# A nanobody at the acidic surface of PqqD

A phenylalanine is the only aromatic residue in this site on coenzyme PQQ synthesis protein D (PqqD) from Intrasporangiaceae. Its strand leads into a loop rich in prolines and acidic residues, and a helical patch of leucines with neighbouring glutamates completes the surface.

Target sequence: MTVYRIPKGVAFVVPDGEPDPPGVVFLMHVPDGLPQVLQNSAAWIWLSAVEGEPDVADAVAHLVGRAKHEVAADVEVFLADLVGRGLLEEEPSVP

Starting nanobody: QVQLQESGGGLVQPGGSLRLSCAASGTISLRYSAGWYRQAPGKERELVASINMIARTKYAESVEGRFTISRDNVKNTLYLQMNSLKPEDTAMYYCRDERTGSWGQGTQVTVSS

Folding the sequences together gives this model.
């Protein structure tokens, strides 16, 4: 099980007026990064990861109304993309 | 400068209902992660219900099926609907913003015949 966290130097905002759960998250590498926007499933993937959901793909599947196997590959690819972009950080596993 | 203010507590008979509210102001936003806690005399403060940024809820086993957490992000207000109240639900109830760790002042709930 991979555990994620918000990297140091990444700020985020969920805009006022969003539904619950929100469909938009703004992210930024402070102080000099440009704002980036995550929408819909992208927002839910990032939010589920930083909330420490034990199974991010399952949490996202519930939010989009699909079976886990329908979304798991895309969720895993996108999580890796977020890590590579420095918008998400994997915590080390300790046996 | 009260940033979290609970209301809606009171005295109620067993089997009754109450609805608690927690209004947030200032820099606190309840659209992130927030929760209700309670503390009975002589006991440790315990989590009652929480709601996270993806609106996933958790409940203490002792209240599941009886209590419902919700929020209104436009009003920046957290709610706890408490049904089928029991004497063991008697406690001071606190709202918490989990992102900042900020606490409200509490509202007393007393369930007694």
């Amino acid at each position: 099980m991979t555990v994620y966290r918000i990297p140091k130097g990444v700020a985020f905002v969920v805009p006022d007026g969003e539904p619950d759960p929100p469909g938009v998250v703004f992210l930024m590498h402070v102080p000099d990064g440009l704002p980036q926007v995550l929408q819909n499933s992208a927002a839910w993937i990032w939010l589920s990861a930083v909330e420490g959901e034990p199974d991010v793909a399952d949490a996202v599947a519930h939010l989009v109304g699909r079976a886990k196997h329908e979304v798991a590959a895309d969720v895993e690819v996108f999580l890796a993309d977020l890590v590579g972009r420095g918008l998400l950080e994997e915590e080390p596993s300790v046996p | 400068q009260v940033q979290l203010q609970e209301s809606g507590g009171g005295l109620v008979q067993p089997g009754g209902s109450l609805r608690l509210s927690c209004a947030a102001s200032g820099t606190i936003s309840l659209r992130y992660s927030a929760g209700w806690y309670r503390q009975a005399p002589g006991k440790e403060r315990e989590l009652v219900a929480s709601i996270n940024m993806i609106a996933r809820t958790k409940y203490a086993e002792s209240v599941e099926g009886r209590f419902t957490i919700s929020r209104d992000n436009v009003k920046n207000t957290l709610y706890l609907q408490m049904n089928s109240l029991k004497p063991e639900d008697t406690a001071m109830y606190y709202c918490r913003d989990e992102r900042t760790g900020s606490w409200g002042q509490g509202t007393q709930v007393t369930v007694s015949s």

All structures and binding outcomes here are predictions, with no measurements behind them. Residues are numbered sequentially along each chain, not by an antibody scheme. Each variant was made from the best design so far, called the parent sequence, and compared with it.

## CDR1 and CDR2 at the helix

The first variant carried Met53Leu in CDR2. The methionine lay against the target's Phe12, Leu47 and Glu51, and its backbone hydrogen-bonded to Glu51. The edit was predicted to impair binding. Leucine kept those neighbours but lost the hydrogen bond. In CDR1, Arg31 and Tyr32 also lost their bonds to the target's Val14 backbone, and Arg31 its salt bridge to Asp16. A branched side chain may have seated the nanobody differently from flexible methionine.

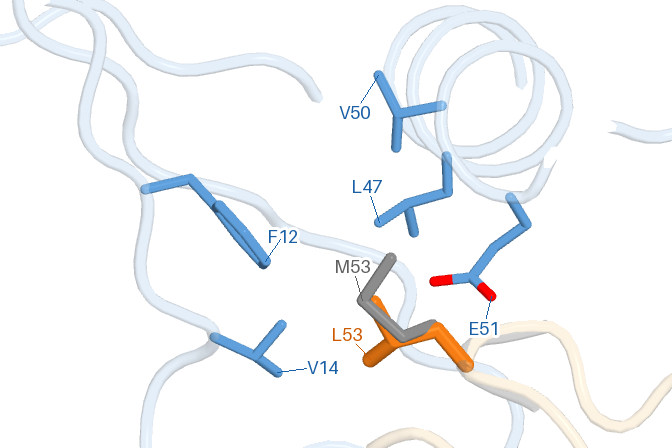
Met53Leu, with the old side chain gray, the new one orange, and target residues including Phe12, Leu47 and Glu51 blue. Dashes in these pictures mark polar contacts in a single prediction; the discussion ignores those that don't recur across predictions.

Ser33Arg replaced a CDR1 serine that only grazed the target's Glu51. This variant came out ahead in the prediction and became the parent sequence. Arginine lay along Glu51, formed a salt bridge with it and hydrogen-bonded to the target's Val50 backbone. Its length and positive charge probably suited an acidic spot that serine could hardly reach.

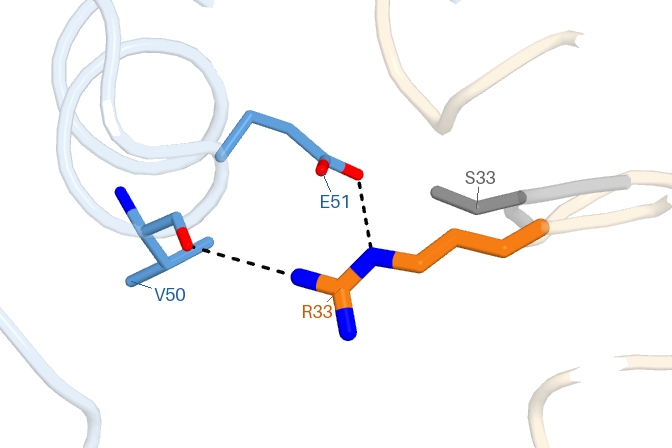
Ser33Arg beside the target's Val50 and Glu51.

## The strand edge and Glu53

Arg31Lys/Tyr32Gly changed neighbouring CDR1 residues that both hydrogen-bonded to the target's Val14 backbone. The arginine also rested on Val14, Pro15 and Asp16, pairing with the aspartate's charge, while the tyrosine covered Phe12 and Val14. In the prediction, the variant fell far behind. Lysine merely brushed the target's Asp16 and Gly17, and glycine made no lasting contact. Losing the ring and loosening the loop could explain this, though the edits were not separated.

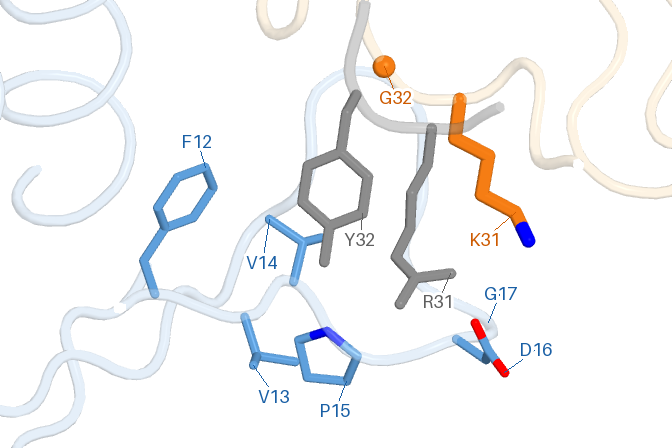
Arg31Lys/Tyr32Gly along the target's Phe12 to Gly17.

Tyr32Phe/Arg56Lys removed that tyrosine's hydroxyl and changed a CDR2 arginine that leaned on the target's Glu53 in a salt bridge. The pair was predicted to impair binding. Lysine kept the bridge, but phenylalanine touched only Phe12. The binder's Arg31 also gave up its bonds to Val14 and Asp16 for one to the Glu18 backbone, suggesting that the hydroxyl helped position CDR1.

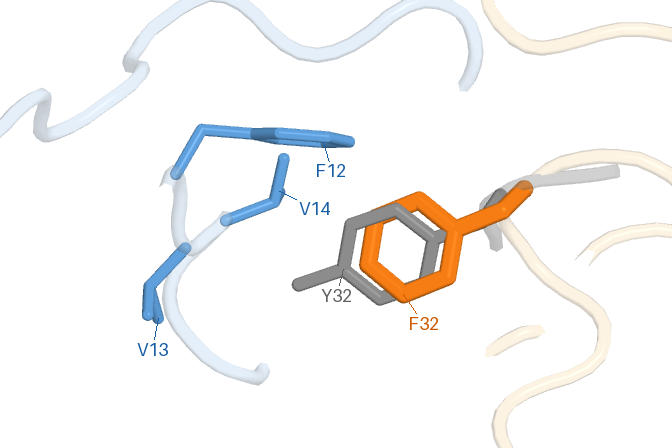
Tyr32Phe against the target's Phe12, Val13 and Val14.

Arg31Phe/Tyr32Ile put hydrophobic side chains in place of the pair that gripped the target between Phe12 and Asp16. It came out far behind in the prediction, and the complex could not be modelled with confidence. Neither new side chain can form a salt bridge or donate a hydrogen bond, which is a plausible cause.

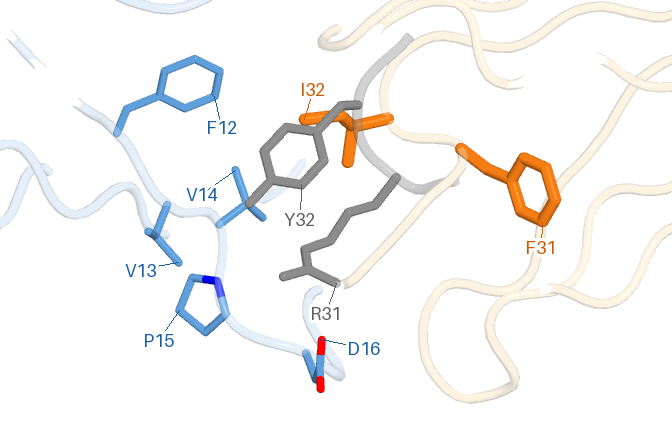
Arg31Phe/Tyr32Ile with the target's Phe12 to Asp16.

Ala34Asn/Arg56Lys changed a CDR1 alanine that had no stable target contact, along with the arginine paired with the target's Glu53. Binding was predicted to improve, and both edits entered the parent sequence. Lysine preserved the salt bridge, and asparagine likewise stayed off the target. Elsewhere, the binder's Arg31 and Asn73 gained hydrogen bonds to the backbones of Pro15 and Glu18, respectively. Contacts at the edited positions did not explain the gain, so the effect may have been indirect.

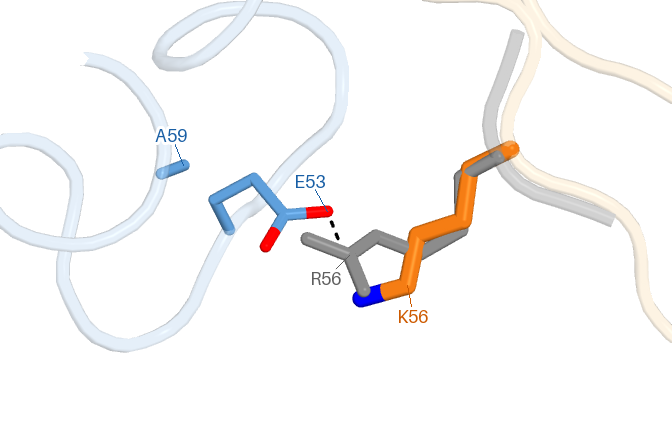
Arg56Lys near the target's Glu53 and Ala59.

Tyr32Leu/Ile54Val altered the tyrosine on the strand and a CDR2 isoleucine nestled among the target's Leu47, Ser48, Glu53 and Leu63. The prediction placed it far behind. Leucine touched only Phe12, valine reached only Leu47, and the binder's Arg99 lost a hydrogen bond to the Phe12 backbone. The smaller side chains probably left both patches poorly covered.

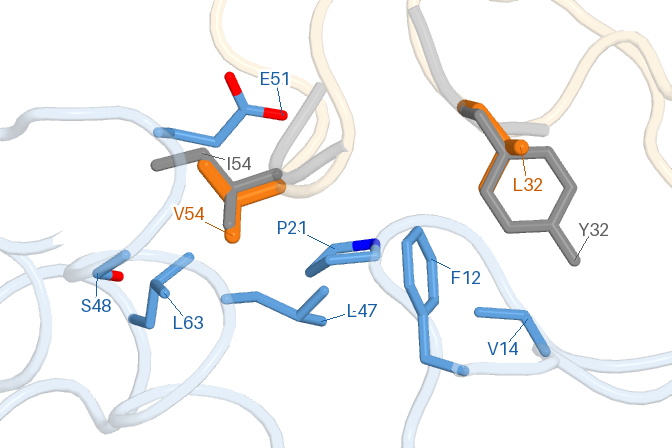
Tyr32Leu/Ile54Val among target residues including Phe12, Val14, Leu47, Ser48 and Leu63.

## The glutamates facing CDR1 and CDR2

Lys56Glu reversed the charge of the binder's partner for Glu53. The edit was predicted to impair binding severely. No reliable arrangement of the complex emerged, but repulsion between carboxylates, in place of a salt bridge, was the likely reason.

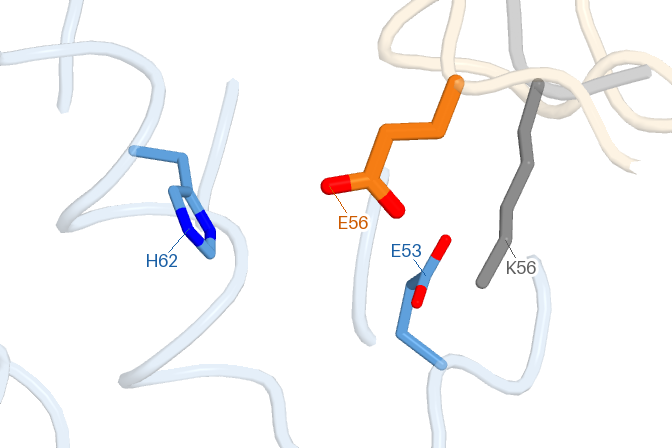
Lys56Glu with the target's Glu53 and His62.

Lys56Leu/Arg99Ile replaced the same lysine and the CDR3 arginine bonded to the target's Phe12 backbone. This variant came out far behind in the prediction. Leucine scarcely reached Glu53, and isoleucine held no contact. Aliphatic side chains cannot supply either polar interaction, and removing positive charge may also have reduced attraction to this acidic target.

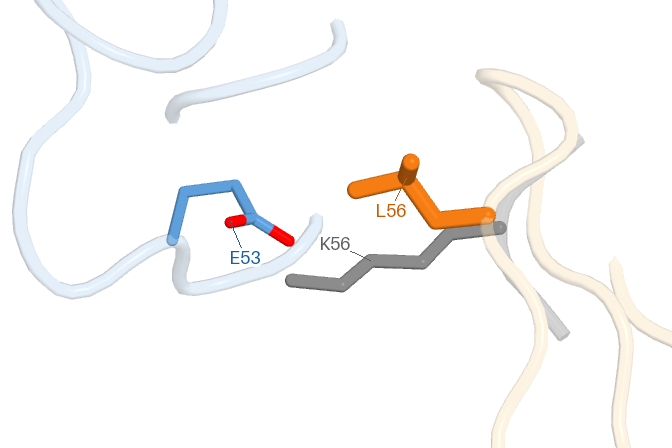
Lys56Leu beside the target's Glu53.

Arg33Ser restored the starting residue where arginine had engaged the target's Val50 and Glu51. Predicted binding was greatly impaired. Serine hydrogen-bonded to Glu51, but the salt bridge, the packing and the bond to Val50 were gone. A short, neutral donor was apparently a poor substitute for a long, charged one.

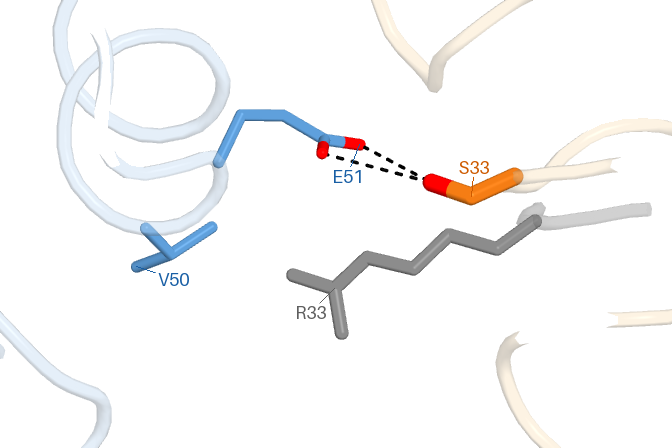
Arg33Ser beside the target's Val50 and Glu51.

Lys56Arg returned the residue paired with the target's Glu53 to arginine. It came out about level in the prediction, and the parent sequence kept lysine. The salt bridge persisted, so either positive side chain seemed to serve. This also pointed to Ala34Asn as the source of the earlier gain from Ala34Asn/Arg56Lys.

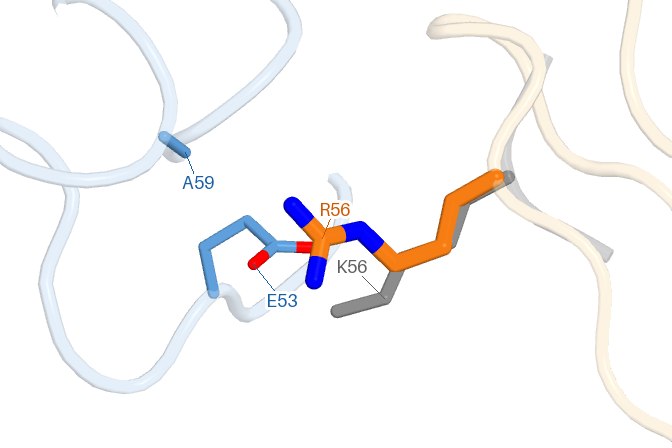
Lys56Arg near the target's Glu53 and Ala59.

## Around Phe12 and Leu47

Tyr32Trp enlarged the ring that covered the target's Phe12 and Val14 and bonded to the Val14 backbone. The variant fell far behind in the prediction. Tryptophan touched both residues but lacked the hydrogen bond. The binder's Arg99 lost its bond to Phe12, and Arg31 switched from the Pro15 backbone to that of Glu18. The extra bulk may have disturbed these neighbours.

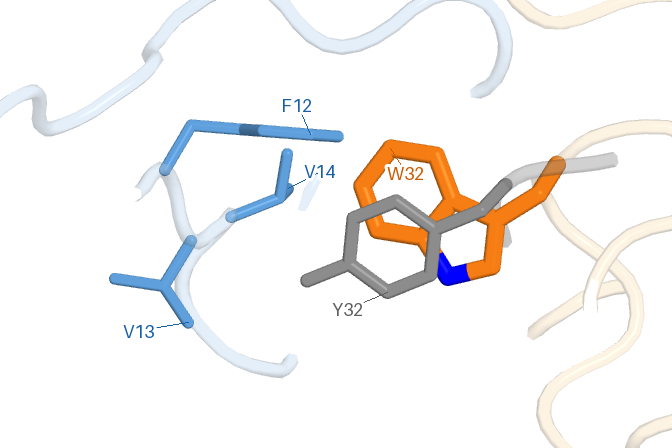
Tyr32Trp against the target's Phe12, Val13 and Val14.

Arg31Glu/Ile54Tyr changed the arginine contacting the target's Val14, Pro15 and Asp16, and the isoleucine on the Leu47 patch. Together they were predicted to impair binding heavily, leaving no trustworthy model of the contacts. Glutamate could have repelled Asp16, and tyrosine could have been too large for the patch.

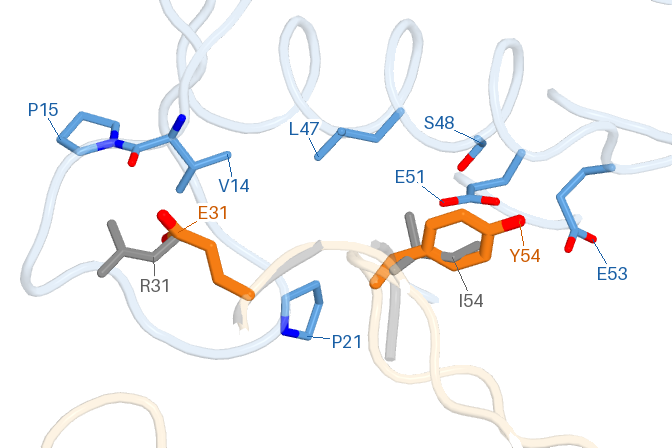
Arg31Glu/Ile54Tyr laid onto the parent's pose, with target residues including Val14, Pro15, Leu47 and Ser48.

Asn52Tyr/Arg99Lys replaced a CDR2 asparagine resting on the target's Glu51 and the arginine bonded to Phe12. The prediction put it far behind. Tyrosine still touched Glu51, while lysine lay against Phe12 without the hydrogen bond. The binder's Arg33 lost its bond to Val50 and its packing on Glu51, and Ile54 left Ser48 but gained a backbone bond to Glu51. Crowding by the new ring and lysine's shorter reach may both have contributed.

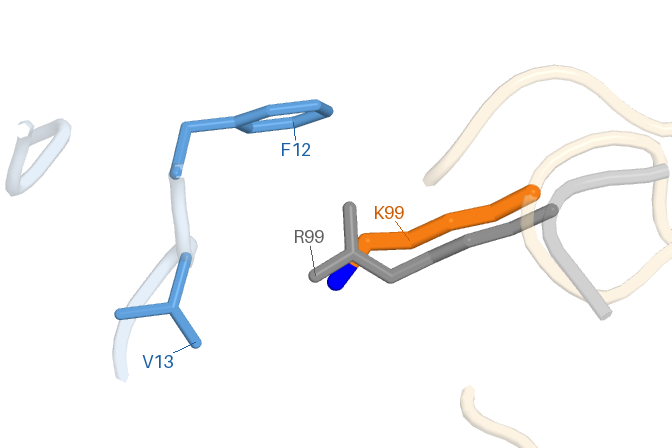
Arg99Lys beside the target's Phe12 and Val13.

Tyr32Leu, now alone, replaced the ring lying across the target's Phe12 and Val14. It came out behind in the prediction. Leucine touched only Val14 and made no hydrogen bond, again suggesting a need for both ring and hydroxyl. The loss was smaller than with Tyr32Leu/Ile54Val, so valine had probably added a cost of its own.

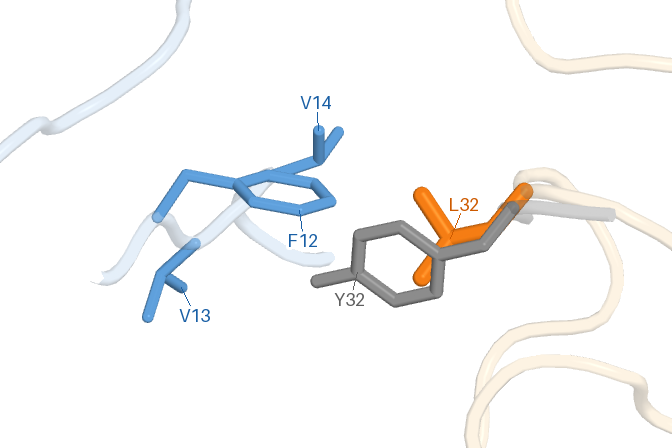
Tyr32Leu against the target's Phe12, Val13 and Val14.

Arg31Lys/Ile54Leu changed the arginine bonded to the target's Pro15 and Asp16, and the isoleucine among Leu47, Ser48, Glu53 and Leu63. The pair was predicted to improve binding and was carried into the parent sequence. Lysine kept the Asp16 salt bridge and the packing on Val14, and hydrogen-bonded to the Val14 backbone. Leucine traded contact with Leu63 for Glu51. Preserving charge and hydrophobic size while changing shape may have refined the fit, though neither edit can be credited alone. In hindsight, glycine was the likelier problem in Arg31Lys/Tyr32Gly.

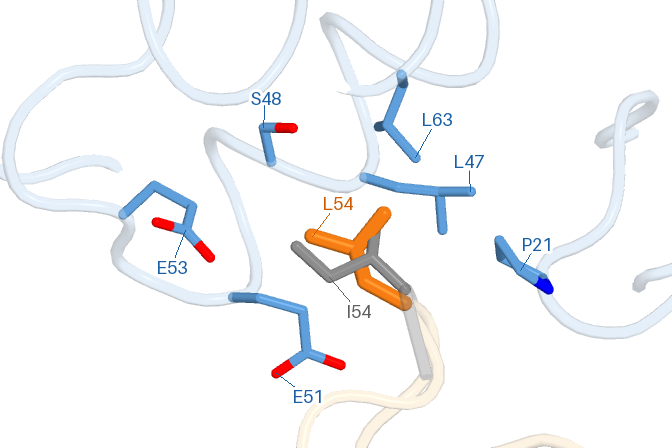
Ile54Leu among target residues including Leu47, Ser48, Glu51, Glu53 and Leu63.

Lys31Tyr/Asn52Lys replaced the lysine on the target's Val14 and Asp16, and the asparagine on Glu51. It came out far behind in the prediction, with the nanobody's placement uncertain. Tyrosine cannot form the Asp16 salt bridge, and a longer residue at position 52 may have crowded the binder's Arg33.

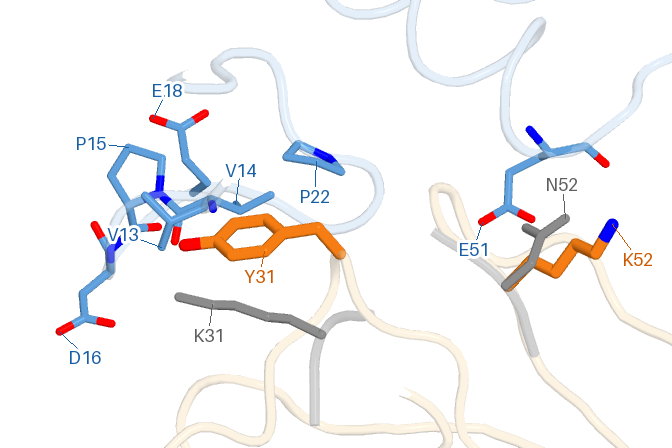
Lys31Tyr/Asn52Lys laid onto the parent's pose, with target residues including Val14, Asp16 and Glu51.

Arg99Val shortened the CDR3 residue bonded to the target's Phe12 backbone. The edit was predicted to impair binding. Valine made no persistent contact, presumably because it has neither the reach nor a side-chain hydrogen-bond donor.

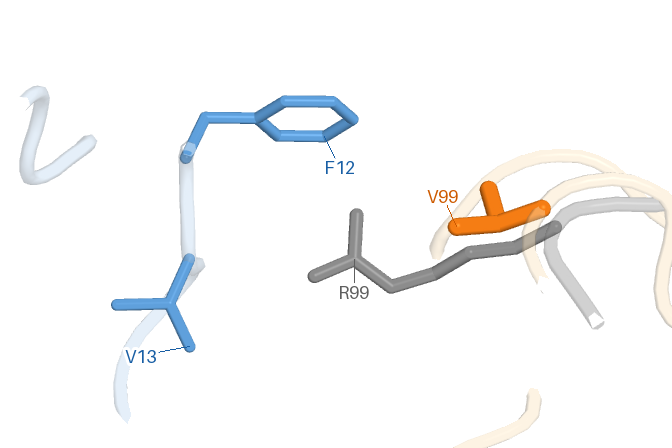
Arg99Val near the target's Phe12 and Val13.

## The whole interface

The best design carried Arg31Lys/Ser33Arg/Ala34Asn/Ile54Leu/Arg56Lys. It came out far ahead of the starting nanobody in the prediction, and its interface was modelled with confidence.

Final sequence: QVQLQESGGGLVQPGGSLRLSCAASGTISLKYRNGWYRQAPGKERELVASINMLAKTKYAESVEGRFTISRDNVKNTLYLQMNSLKPEDTAMYYCRDERTGSWGQGTQVTVSS

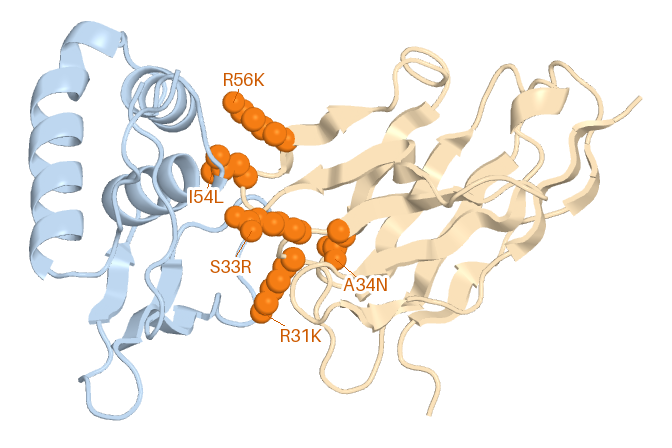
The final complex, with the target pale blue, the nanobody pale orange, and side chains that differ from the start as orange spheres.

The predictions favored positive side chains opposite the target's acids: lysine or arginine at position 31 for Asp16, arginine at 33 for Glu51, and either at 56 for Glu53. The framework's Arg71 paired with the target's Asp20 but was never varied.

Along the strand, they favored the binder's Tyr32, which combined packing with a hydrogen bond to the target's backbone, and Arg99, which reached the backbone of Phe12. On the target's Leu47 patch, they favored methionine at 53 and leucine or isoleucine at 54. Asparagine at 34 seemed to help indirectly, and asparagine at 52 remained the safer choice, although it was only ever replaced alongside another edit.

The changes to avoid, by these predictions, were removing or reversing the positive charges, replacing Tyr32 even with another aromatic residue, putting leucine at 53, and probably adding bulk at 52 or changing side-chain size at 54.